Client: The only aromatic residue at this site is a loop tyrosine, set among acidic side chains. The target is the biotin carboxyl carrier protein of bacterial acetyl-CoA carboxylase.

Target: MADKKKETDVKKVRELVEMMKENDLVEIEIVDGENKILLKRPQPTQPVVNQVPMPAAPAAPQAPAPQAAAPAPAQAEAAPAQDEGLDEIIAPMVGTFYTAPSPDSDPYVKVGSKVDPDTVVCIVEAMKVMNEIKAETTGTIVEVLRKAGEAVEYGQPLFKVKPD

Starting nanobody: QVQLQESGGGLVQAGGSLRLSCATSTHSFSIRSMAWFRQAPGKEREFVAVLNTLNGRTDYANSVKNRFTISRDNAKNTVYLQMNSLKPEDTAVYYCAALTKNFRSVRPSRYGNWGQGTQVTVSS

Predicted structure:
């Protein structure tokens, strides 16, 4: 009888569910050759002190069709102040931006400083670890885009560099 | 080394649209920028568009602004170039490029990782 096999499987599943309840298991997976049984329970939610980034931000630019209003900033910005050909050094991690190795030290670089790929240009502090950020390119610093103590996100521009 | 594979090129009439795709290798998490360049016959390779893979910010060459859109699908490790309102001047071999260093550039010489190229031909 076809239902005999299904009834056996249901009994096995019920036993596994009971075992999961008794042992507070969240997931159980049984692999028997070609057969695989996977049971999952909802995980308890841990209180997340800060899944939200510290500096709250900005209206996400989630693309609502937003730019339905794509009112061209082009009006003012298309004016011309284009930095064509400049490179941007970007943040490789989330953290706090600092221009110097300590509050009492001079900044690593400033506008007009020449850099090579190994030149340290700033620190990004993450989880109390100070990470030295190298330029990774050759050129001259044209602009420092962040202030010391500012939070930075992945990929956020930190410096503009005029390449050699 | 990151490997890049372009697809989606072809022949299209002026005013038409194409979408190019660039799939990346399994080391895609090291990529900081993805860019599209193009090279018409007898010309140097020129910048088309760039995407910051860490935060999704984009930039475009003036000649394609408002007609082309670069985007990505994180689940597929694929970057796209949607090309609308195509003109015969857009005829070129289109190249996908990747930069694994922590800077953004519009210069071909800064990119060390390139695809093989895909031909886009726009007939008048």
């Amino acid at each position: 009888m076809a239902d005999k096999k299904k009834e056996t499987d249901v009994k096995k599943v019920r036993e596994l569910v009971e075992m999961m309840k008794e042992n507070d298991l969240v997931e159980i997976e049984i692999v028997d050759g070609e057969n695989k049984i996977l049971l999952k329970r909802p995980q308890p939610t841990q209180p997340v002190v800060n899944q939200v980034p510290m500096p709250a931000a900005p209206a996400a630019p989630q693309a609502p069709a937003p730019q339905a209003a794509a009112p061209a900033p082009a009006q003012a910005e298309a004016a011309p102040a284009q930095d064509e050909g400049l490179d941007e050094i970007i943040a490789p991690m989330v953290g706090t931006f600092y221009t110097a190795p300590s509050p009492d030290s001079d900044p690593y670089v400033k506008v007009g400083s020449k850099v090579d790929p190994d030149t340290v240009v700033c620190i990004v502090e993450a989880m109390k670890v100070m990470n030295e950020i190298k330029a990774e390119t050759t050129g001259t610093i044209v602009e420092v885009l962040r202030k010391a103590g500012e939070a930075v996100e992945y990929g956020q521009p930190l410096f503009k560099v005029k390449p050699d | 080394q990151v490997q890049l594979q372009e697809s989606g090129g072809g022949l299209v009439q002026a005013g038409g649209s194409l979408r190019l795709s660039c799939a990346t290798s399994t080391h895609s998490f090291s990529i900081r920028s993805m860019a599209w360049f193009r090279q018409a016959p007898g010309k140097e390779r020129e910048f088309v568009a760039v995407l910051n893979t860490l935060n999704g910010r984009t930039d475009y060459a003036n000649s394609v602004k408002n007609r082309f859109t670069i985007s990505r699908d994180n689940a597929k490790n694929t970057v796209y170039l949607q090309m609308n309102s195509l003109k015969p001047e857009d005829t070129a071999v289109y190249y996908c490029a990747a930069l694994t260093k922590n800077f953004r550039s519009v210069r071909p010489s800064r990119y060390g990782n390139w695809g093989q190229g895909t031909q886009v031909t726009v007939s008048s």

Consultant: Every structure and binding effect here is computed, not measured. Numbering is sequential along each chain, with no antibody scheme. The binder's CDR2 meets that tyrosine, target Y154, while CDR3 runs along the target's D87–I90 strand and reaches E136. Each candidate is compared with the incumbent, the best design so far.

Client: In CDR2, binder L54 rests against target Y154 and G155. True or false: L54I would favor binding.

Consultant: False; it is predicted to disfavor binding strongly, and no reliable pose emerges. Isoleucine branches nearer the backbone, which may fit poorly in this setting.

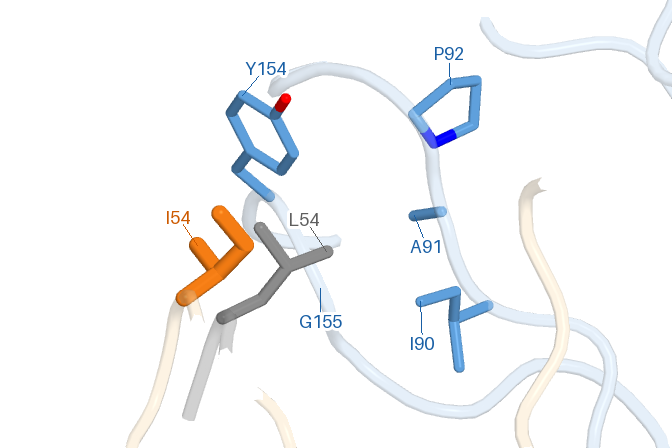
L54I near target Y154 and G155, with the old side chain gray, the new one orange and target residues blue. Dashes in these pictures mark polar contacts in a single prediction; the discussion ignores those that don't recur across predictions.

Client: Binder R32 in CDR1 grazes target I90, and F103 lies against target D87, E136 and T137. Is R32D/F103Y likely to gain or lose affinity?

Consultant: Likely to lose a great deal, with no dependable placement. Aspartate may be repelled by this acidic site, or tyrosine's hydroxyl may not fit.

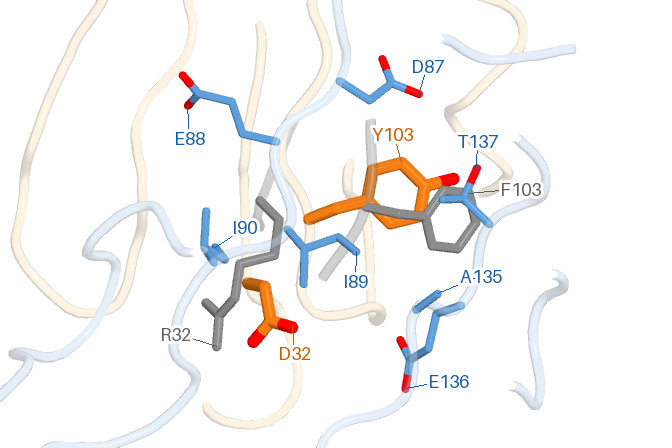
R32D/F103Y with target D87, I90, E136 and T137.

Client: Binder R57 skims target P157, while R110 forms a salt bridge with target D87 and touches P163. Should R57Q/R110L bind worse than the incumbent?

Consultant: Yes, far worse in the prediction, and its pose is uncertain. Both substitutions remove positive charge, which plausibly matters against an acidic surface.

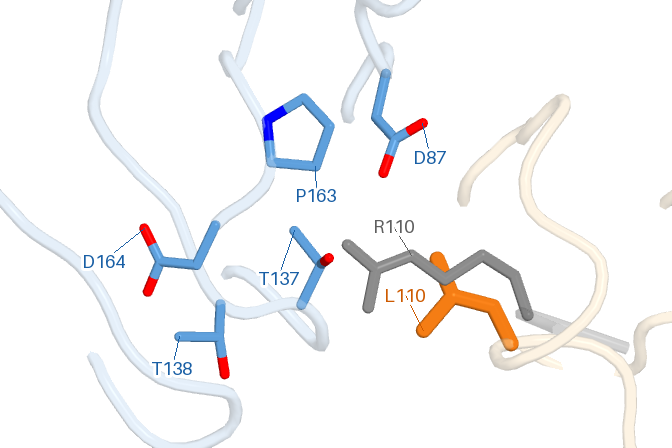
R110L with target D87, T137 and P163.

Client: Binder N102 pairs backbones with target I90, touches P92 and hydrogen-bonds to E136. Would you keep or drop N102M/R110H, which also replaces D87's partner?

Consultant: Drop it; predicted binding suffers badly, without a trustworthy pose. Methionine lacks asparagine's amide, and histidine is short and mostly neutral, so either could be responsible.

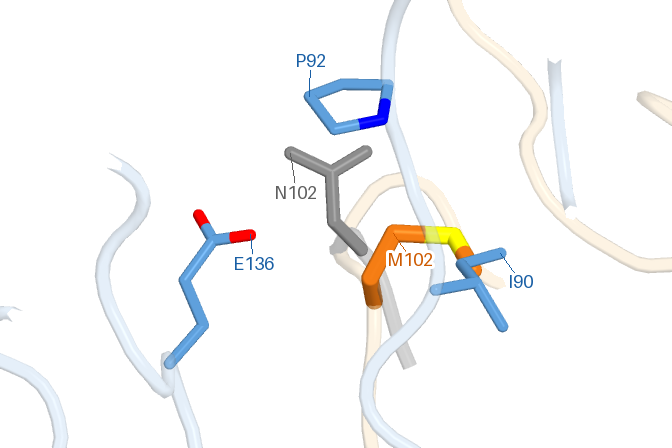
N102M laid onto the incumbent's pose, with target I90, P92 and E136.

Client: Binder K101 leans on target E136, and R104 holds target E88 by backbone pairing and a salt bridge. True or false: K101L/R104H would favor binding.

Consultant: False; it is expected to disfavor binding, and the model cannot settle on a pose. Losing positive charge beside these glutamates may contribute, but the substitutions can't be separated.

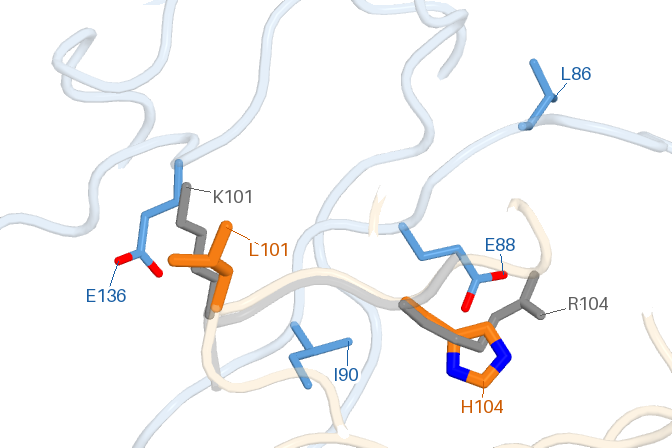
K101L/R104H laid onto the incumbent's pose, with target E88 and E136.

Client: Binder N52 hydrogen-bonds to the backbone of target G155. Does N52Q stand to gain or lose affinity?

Consultant: It is predicted to lose. The pose shifts, and Q52 only brushes target I90 and G155. Binder N55 gains packing on Y154, but L54 leaves G155. The longer amide seems unsuited to this arrangement of CDR2.

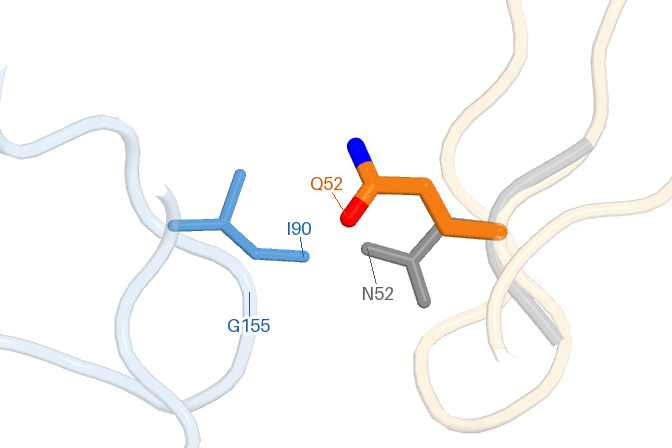
N52Q near target I90 and G155, with the old binder laid onto the new pose.

Client: L54D puts an acid where leucine meets target Y154 and G155. Should that bind worse?

Consultant: Yes, the prediction is worse than the incumbent, with no credible pose. A charged carboxylate is probably a poor partner for the tyrosine ring.

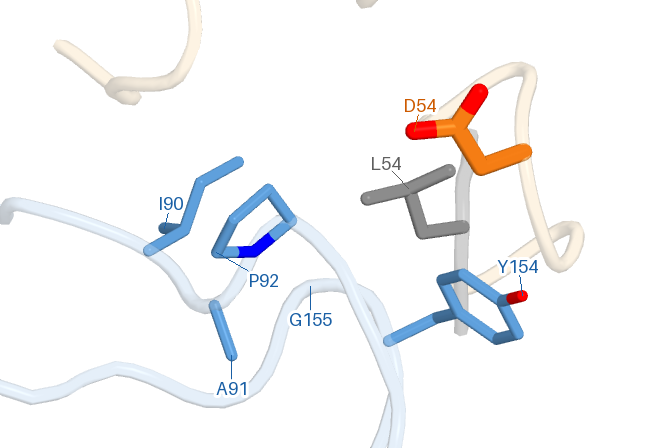
L54D with target P92, Y154 and G155.

Client: Binder F103 contacts target D87, E136 and T137, while R107 hydrogen-bonds to the backbone of target G85 and touches P163. Keep or drop F103I/R107H?

Consultant: Keep it; predicted binding improves, making it the incumbent. I103 trades D87 for target I89 while retaining E136 and T137. H107 preserves arginine's contacts and also packs against G85, and binder R110 gains a hydrogen bond to T137. More compact side chains may seat CDR3 better, though neither earns the credit alone.

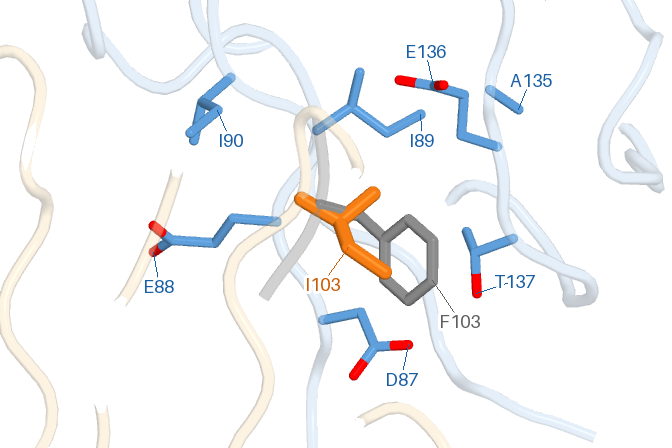
F103I with target D87, I89, E136 and T137.

Client: Binder S105 hydrogen-bonds to target D87, and L54 still lies against Y154 and G155. True or false: L54D/S105D would favor binding.

Consultant: False; the predicted loss is large, and no pose is reliable. L54D already lost alone, and D105 would probably face repulsion from D87.

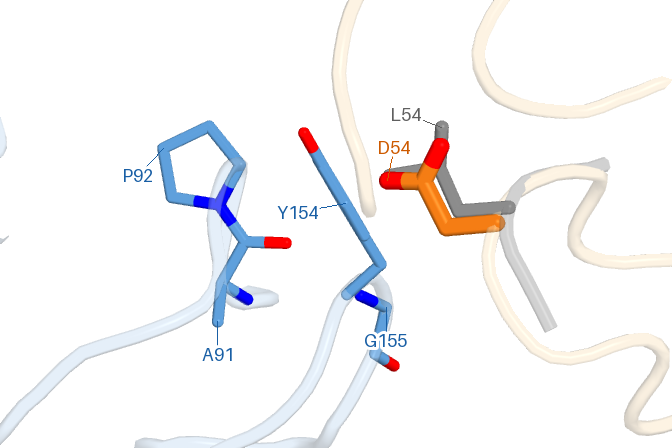
L54D laid onto the incumbent's pose, with target Y154 and G155.

Client: R57Q/K101S changes the arginine skimming target P157 and the lysine against target E136. Is affinity likely to rise or fall?

Consultant: Likely to fall. Both contacts persist in a shifted pose, and binder I103 adds packing on D87. The contacts don't explain the loss; reduced positive charge might.

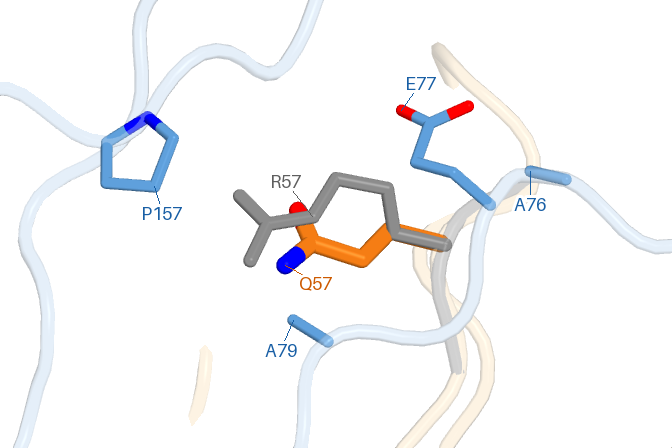
R57Q with target P157, E77 and A79, the old binder laid onto the new pose.

Client: L54I/R104W alters the leucine on target Y154 and G155 and the arginine bridging to target E88. Should it bind worse than the incumbent?

Consultant: No, it should bind better, by prediction, and it becomes the incumbent. W104 gives up the salt bridge but keeps backbone pairing and packing with E88. The pose shifts, and I54 packs only on Y154. Binder N52 loses its bond to G155, and N55 loses its bond to Y154 and packing on G155. Since L54I alone lost earlier, tryptophan's broad ring may drive the gain, but the background differs too.

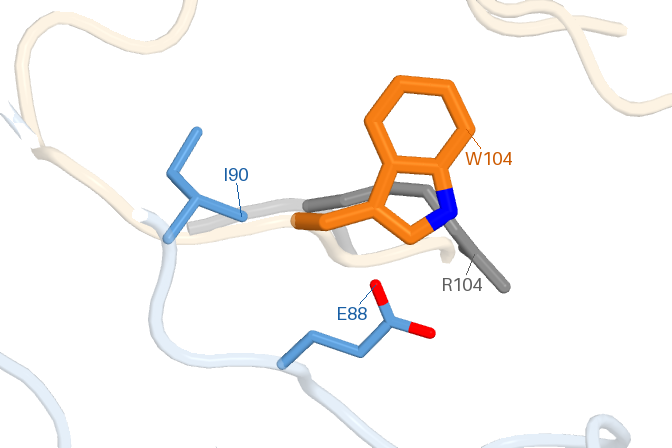
R104W with target E88 and I90, the old binder laid onto the new pose.

Client: Binder N102 still engages target I90, P92 and E136, and I103 sits against E136 and T137. Would you keep N102S/I103V?

Consultant: Drop it; computed binding suffers. In a shifted pose, S102 keeps its backbone bonds and packs on I90, but loses P92 and the side-chain bond to E136. V103 adds contact with D87. Serine may be too short, though valine could share the blame.

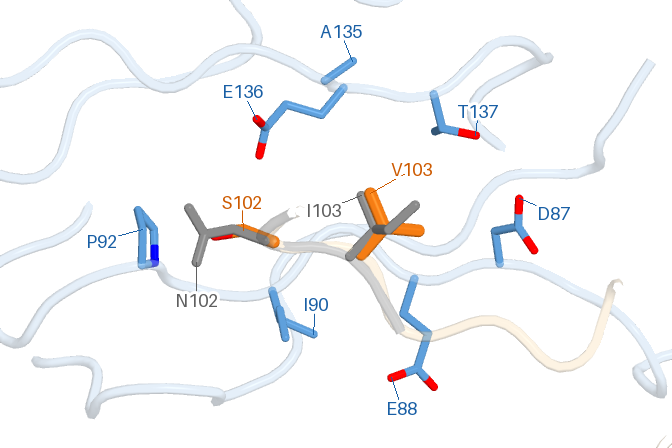
N102S/I103V with target I90, P92, E136 and T137, the old binder laid onto the new pose.

Client: I54V/N102Y shrinks the residue on target Y154 and enlarges the one by target I90, P92 and E136. True or false: it would favor binding.

Consultant: False; it is predicted to disfavor binding heavily, leaving no dependable pose. Tyrosine may not reproduce asparagine's close polar fit, and valine may offer Y154 less surface.

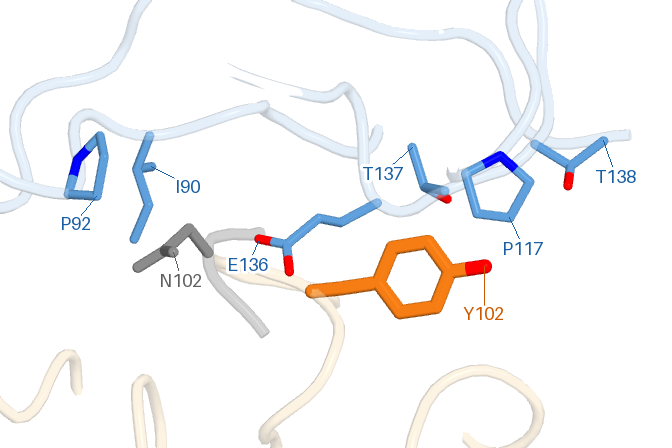
N102Y laid onto the incumbent's pose, with target I90, P92 and E136.

Client: Binder R57 now forms a salt bridge with target E88, and N102 still bonds to I90 and E136. Would R57V/N102R gain or lose affinity?

Consultant: It is expected to lose a lot, and its placement is unresolved. Valine cannot form that bridge, and arginine, though attracted to acids, may be too long at 102.

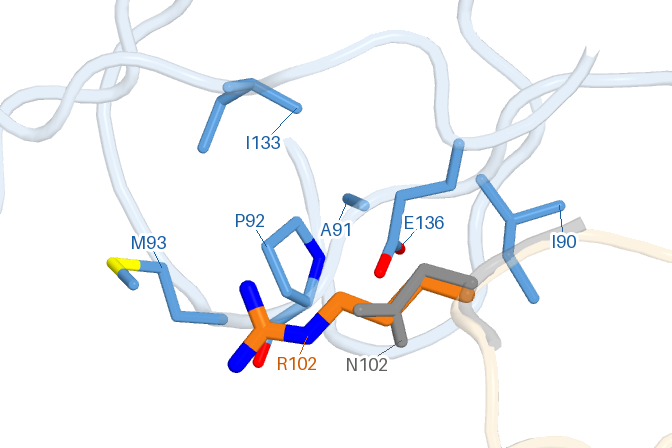
N102R laid onto the incumbent's pose, with target I90, P92 and E136.

Client: In this incumbent, binder N52 only grazes target I90 and G155. Should N52Q bind worse here?

Consultant: No, it is predicted to bind better and takes over as incumbent. The pose shifts, and Q52 hydrogen-bonds to the backbone of G155. Glutamine lost when asparagine already made that bond; now its extra length apparently spans a gap.

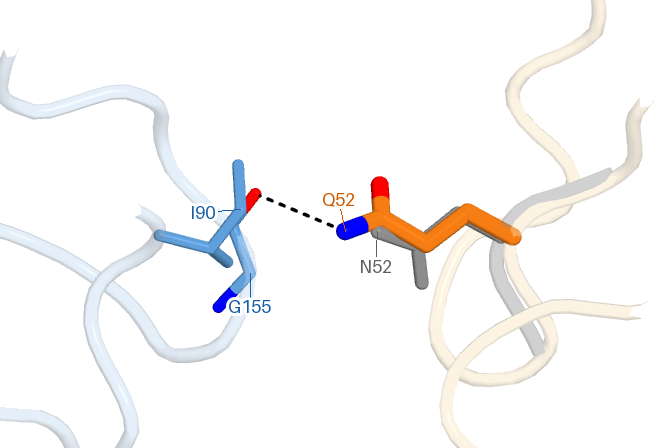
N52Q with target I90 and G155.

Client: Binder I54 contacts target Y154, and I103 contacts target E136 and T137. Keep or drop I54M/I103Y?

Consultant: Drop it; modelled binding suffers greatly. The new residues touch the same partners, so contacts don't explain it. Tyrosine at 103 appeared in an earlier loser too, which casts suspicion without isolating it.

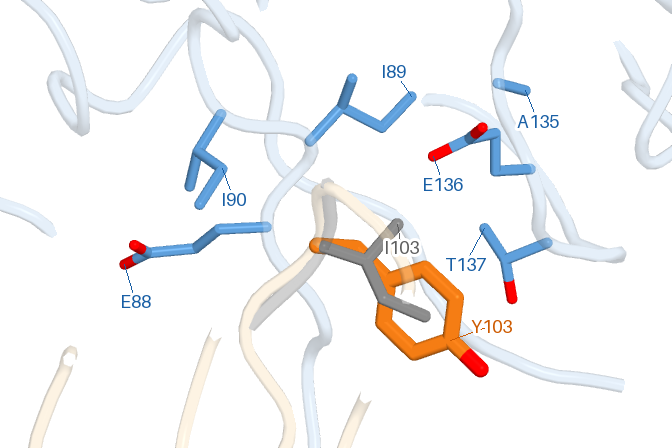
I103Y with target I89, E136 and T137.

Client: Which design is best overall?

Consultant: The one carrying N52Q/L54I/F103I/R104W/R107H. It is predicted to bind far better than the start, with a confidently modelled interface.

Final nanobody: QVQLQESGGGLVQAGGSLRLSCATSTHSFSIRSMAWFRQAPGKEREFVAVLQTINGRTDYANSVKNRFTISRDNAKNTVYLQMNSLKPEDTAVYYCAALTKNIWSVHPSRYGNWGQGTQVTVSS

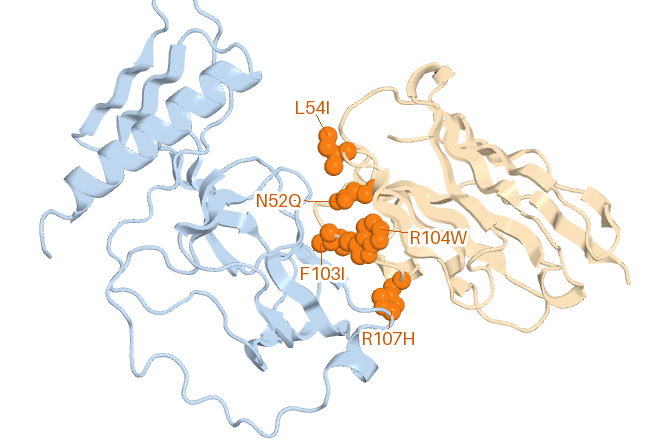
The final complex, target pale blue and binder pale orange, with side chains that differ from the start as orange spheres.

Client: What does this target want from a binder?

Consultant: The predictions favor a CDR3 that pairs backbones with target E88 and I90 through binder positions 104 and 102. They favor asparagine at 102 for bonding to E136, isoleucine at 103 against E136 and T137, tryptophan at 104 over E88, and histidine at 107 by G85 and P163, although those last three arrived in paired substitutions.

The target's acids suit positive or hydrogen-bonding partners: binder R57 for E88, K101 for E136, and S105 and R110 for D87. Target Y154 takes a hydrophobic side chain at 54 and a hydrogen bond from binder R32, while G155 takes an amide at 52 whose best length depends on the pose.

The predictions argue against adding acids, replacing N102, putting tyrosine at 103 or removing the charges at 57, 101 and 110, though most of that evidence comes from pairs. They also warn against judging a substitution in one background only: L54I and N52Q each lost at first, yet both belong to the best design.